Side-chain changes at the interface of a minibinder with a DUF3224 protein

The target is a DUF3224 domain-containing protein from Actinomycetes.

Target sequence: MGKTATGTMKWEPWQPQPYAVQDGGPVLSRGTVVNHYTGDLVATGALECLVLTEADGTSPFQGLERVTGSLDGRQGSFVFRLDGVVRPGTAEATLTVVPDSGTGDLKGLRGEARYTSGNVGPDGHAEFTFEYELD

Starting minibinder sequence: SRRARDREEVVRLARAAAEARESGDPDAEEAIERLKERLREVLRRHGASERQVEQRTAALEAGFNFGFYTPQFVRIYVAALFRDVR

All structures and outcomes here come from computed predictions, not from measurements.

Predicted affinity for the first binder mutant, F66L+T70I+Y77L, goes down. In the starting design, F66 on helix 3 lies against target V86 and V120 and has a backbone hydrogen bond to target W14. Loop residue T70 grazes target Q15, while Y77 on helix 4 rests on target P18 and V27 and hydrogen bonds to S29. The mutant cannot be placed reliably on the target. Losing two aromatic rings is a plausible cause, although the changes are not separated.

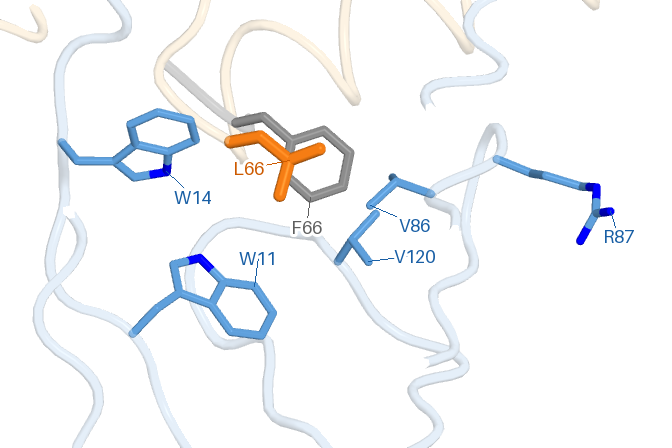
F66L is shown with target W14, V86 and V120, with the old side chain in gray, the new one in orange and target residues in blue. Dashes in these pictures mark polar contacts in a single prediction; the text goes by what most predictions agree on, which may be fewer bonds.

F66W+G67F+L81V is expected to weaken the complex. It enlarges the ring facing target V86 and V120, replaces a loop glycine near target W14 and P16, and shortens a helix 4 residue that brushes target A55. No dependable binding mode emerges. Crowding or reduced loop flexibility could be responsible.

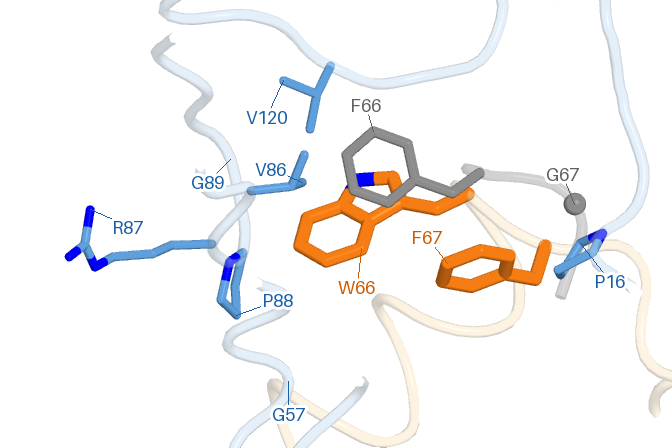
F66W and G67F are shown with target P16, V86, P88 and V120.

What Y77Q does to predicted binding is weaken it. Glutamine could in principle still hydrogen bond to target S29, but it lacks the broad ring that covers target P18 and V27. The binder's placement becomes uncertain, suggesting that a polar group alone is insufficient here.

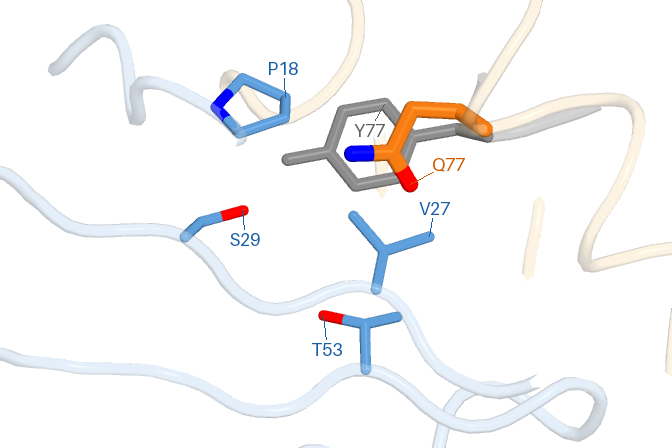
Y77Q is shown with target P18, V27, S29 and T53.

Computed affinity for A58P goes down. The original alanine sits in helix 3 against target P88, and the mutant has no well-defined position on the target. Proline lacks the backbone amide hydrogen needed within a helix, so it may distort this segment.

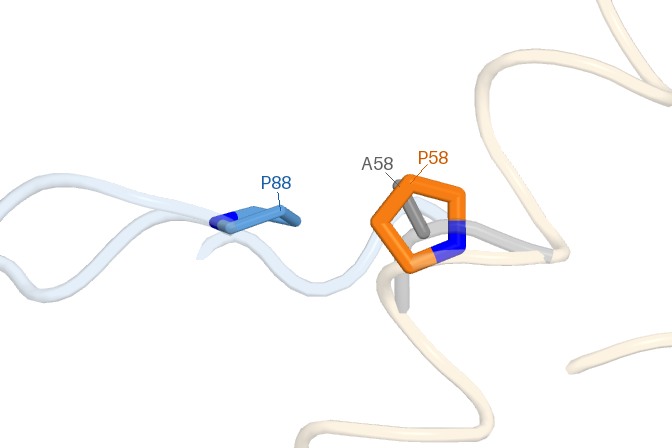
A58P is laid onto the earlier design's pose beside target P88.

A59R is expected to weaken the complex. A59, also in helix 3, contacts target D56, so an arginine might seem to offer a salt bridge. No reliable arrangement supports that pairing, however, and the space may simply be too tight for a long side chain.

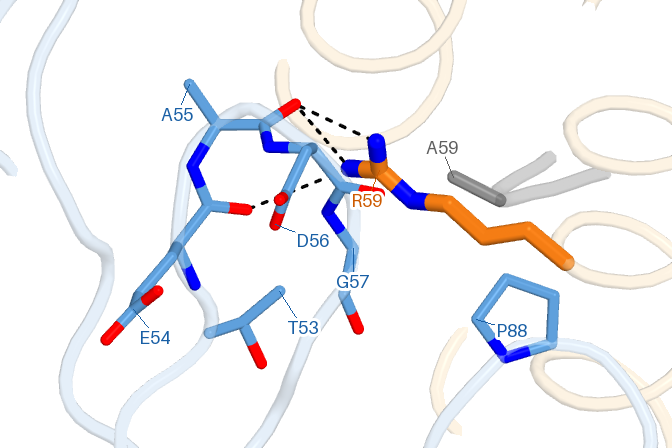
A59R is shown with target A55, D56, G57 and P88.

What Y77W does to modelled binding is leave it about as it is. Tryptophan keeps the contacts with target P18 and V27, loses the hydrogen bond to S29 and reaches T53. Taken with Y77Q, this suggests that a broad aromatic face matters more than that hydrogen bond. The change is not carried forward.

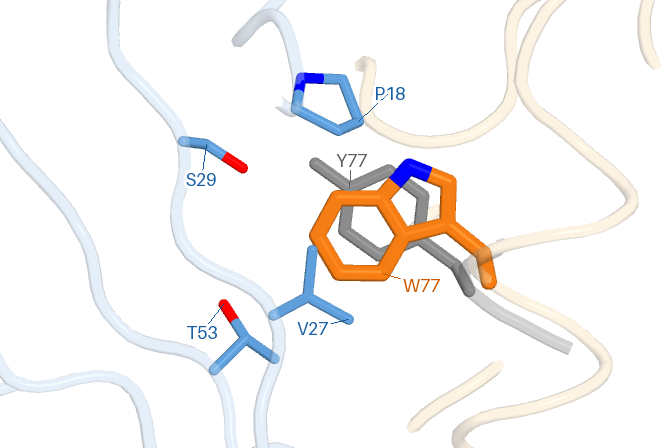
Y77W is shown with target P18, V27, S29 and T53.

Predicted affinity for F66V falls. Valine remains hydrophobic, but it is probably too short to span target V86 and V120 as phenylalanine does, and its branched shape is less suited to a helix. The modelled complex is too uncertain to show new contacts.

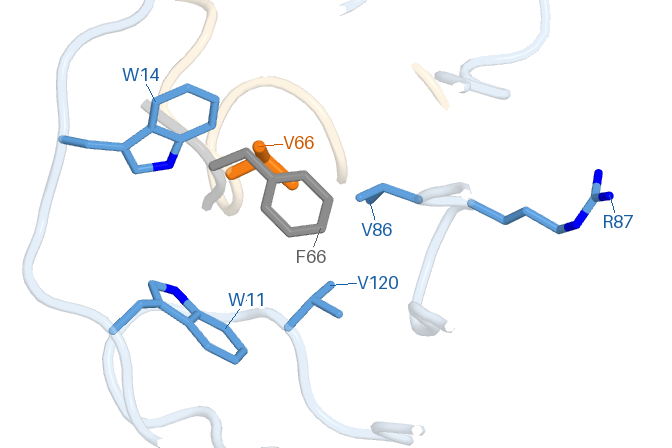
F66V is shown with target W14, V86 and V120.

R56H+I76F+Y77V is expected to loosen the complex. Beforehand, R56 in helix 3 leans on target A55, and I76 in helix 4 fits against target P18, V21 and V27, sharing much of that patch with binder Y77. The mutant finds no convincing fit. Redistributing bulk on helix 4 may spoil the match to this patch, but no single change can be blamed.

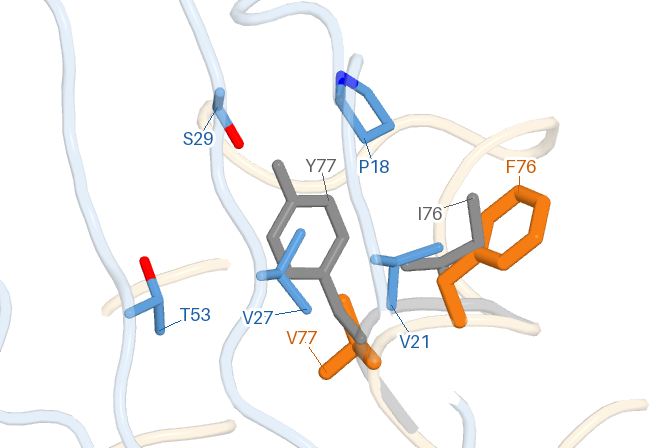
Y77V and I76F are laid onto the earlier design's pose with target P18, V21, V27 and S29.

What N65R does to computed binding is weaken it. N65 in helix 3 lies against G121 in a target loop, and with arginine the binding geometry is unresolved. A close approach to glycine may favor a compact, neutral side chain over a long, charged one.

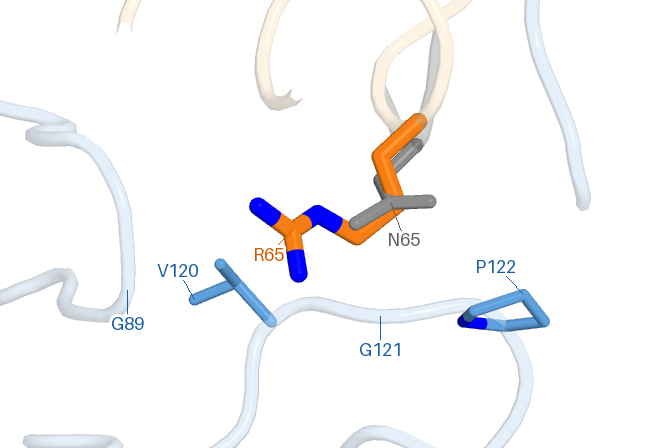
N65R is shown with target V120, G121 and P122.

Predicted affinity for F66Y goes down. The change adds only a hydroxyl to the ring beside target V86 and V120, yet the binder can no longer be positioned with confidence. This nonpolar site may lack either room or a partner for the hydroxyl. The starting sequence remains the best design so far.

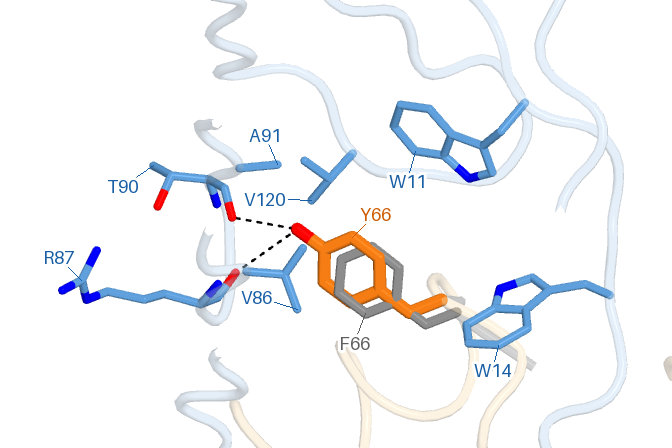
F66Y is shown with target W14, V86, A91 and V120.

E22M+Q55T+F68Y is expected to strengthen the complex, and it becomes the best design so far. Loop residue F68 originally rests on target P16. Tyrosine keeps that contact, also lies against target T53, and forms hydrogen bonds with T53 and S59, two polar strand residues well suited to a hydroxyl. Binder position 22, in helix 1, has no lasting contact with the target before or after. Q55T in helix 3 reduces the contact with target D56 to a light touch, and binder R83 loses its contacts with target G25 and A55. Y68 is the likeliest source of the gain, though this mutant alone cannot establish that. All three changes are carried forward.

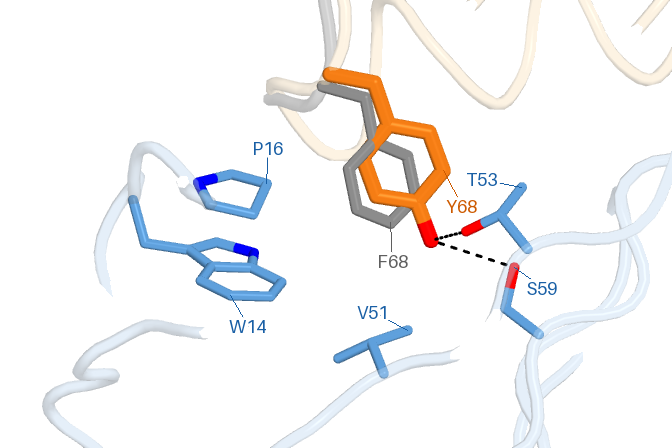
F68Y is shown with target P16, T53 and S59.

On this new background, what A58V does to predicted binding is weaken it. Valine meets target P88 just as alanine does, so the contacts do not explain the loss. Both valine and proline are bulkier than alanine and less favorable in a helix, and either property could matter.

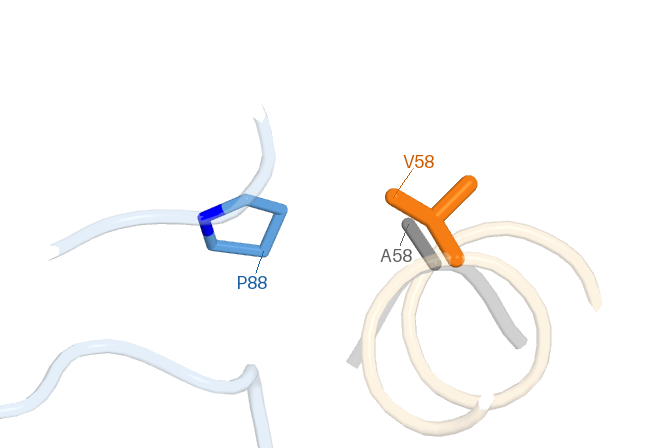
A58V is shown beside target P88.

Predicted affinity for Y68F drops sharply. This reversion removes the hydroxyl, leaving a ring that cannot hydrogen bond to target T53 and S59, and the complex loses its defined arrangement. Because binder M22 and T55 are retained, the comparison isolates the tyrosine and indicates that the improved design depends on it. Y68 stays.

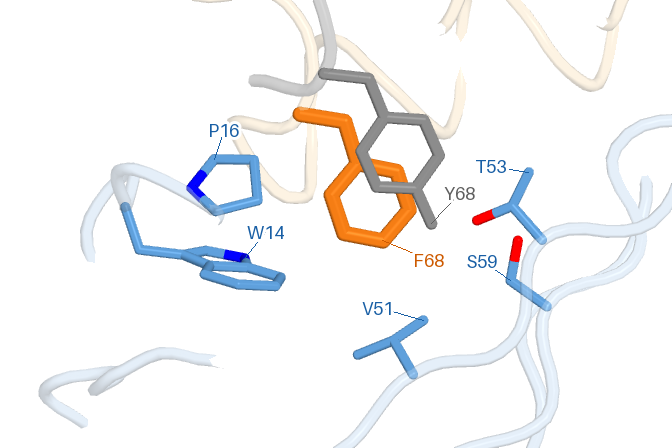
Y68F is shown with target P16, T53 and S59.

A80L is expected to strengthen the complex greatly. The alanine in helix 4 only skims target G24, G25, V27 and A55, whereas leucine settles against target G25, T53, E54 and A55. The longer nonpolar side chain appears to fill a gap between two stretches of the target, while remaining well suited to a helix. A80L joins the three retained changes in the best design so far.

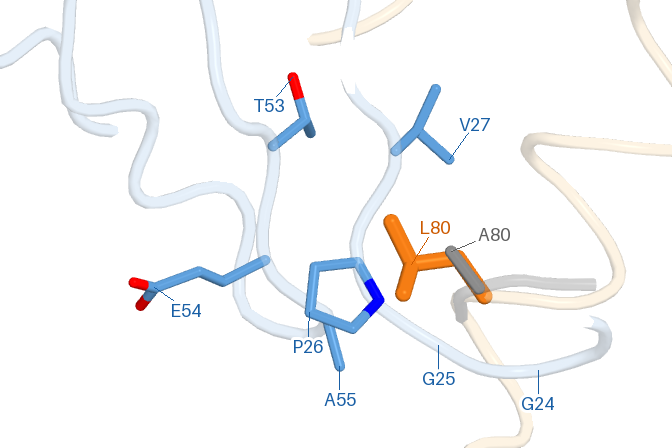
A80L is shown with target G25, T53, E54 and A55.

What A62G does to modelled binding is weaken it severely. A62 in helix 3 presses its methyl group against target P88, which glycine hardly reaches. The hydrogen bond from binder Y68 to target T53 also disappears. Lost packing and a more flexible helix may together disturb the following loop, and the alanine is kept.

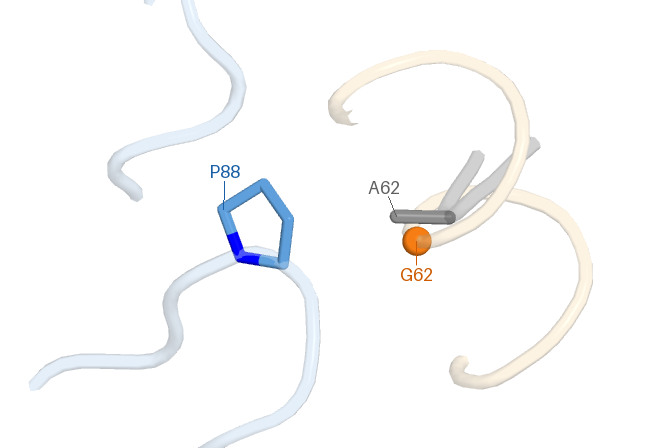
A62G is shown beside target P88.

Computed affinity for F66L+I76V+L81E falls steeply. The changes shrink the side chain facing target V86 and V120, trim the one facing target P18, V21 and V27, and put a charge where leucine lightly touches target A55. No trustworthy placement remains. Poorer filling of both hydrophobic patches is a reasonable explanation, but the individual effects are unknown.

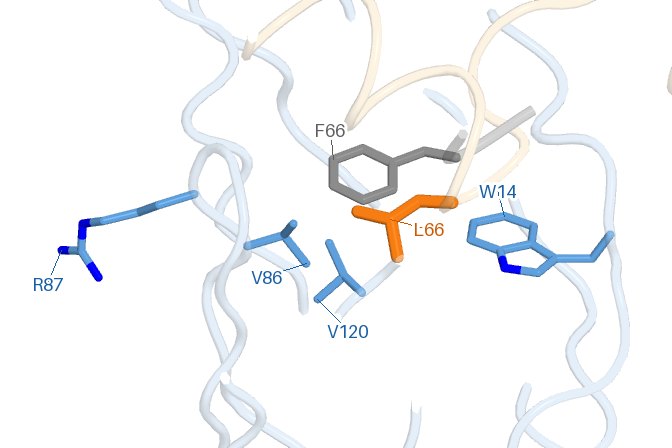
F66L is shown with target W14, V86, R87 and V120.

The best design overall is therefore E22M+Q55T+F68Y+A80L. It is predicted to bind far better than the starting design, with moderate confidence in the modelled interface.

Final minibinder sequence: SRRARDREEVVRLARAAAEARMSGDPDAEEAIERLKERLREVLRRHGASERQVETRTAALEAGFNFGYYTPQFVRIYVALLFRDVR

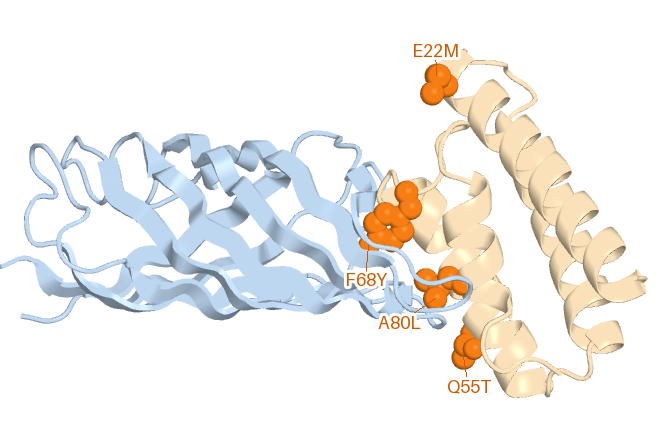
The whole final complex is shown with the target in pale blue, the binder in pale orange and the side chains that differ from the start as orange spheres.

The predictions favor a binder that engages this target through helix 3, helix 4 and the loop between them. The clearest preferences are for tyrosine at binder position 68, with its ring on target P16 and hydrogen bonds to T53 and S59, and for leucine at position 80, long enough to reach target G25 and T53 through A55. Position 77 appears to need a large aromatic side chain over target P18 and V27, with tyrosine and tryptophan about equal, and its hydrogen bond to target S29 is absent from the final design. Binder I76 and F73 share the surface around target P18, although neither is tested alone.

On helix 3, the predictions favor phenylalanine at position 66 against target V86 and V120, alanines at 58 and 62 against target P88, alanine at 59 beside target D56, and asparagine at 65 beside target G121. They argue against proline or valine at 58, glycine at 62, arginine at 59 or 65, and loss of the ring at 66 or 77. They also favor matching each hydroxyl to its surroundings: tyrosine in place of phenylalanine improves modelled binding at 68, where the target offers polar partners, and worsens it at 66, where the ring faces valines.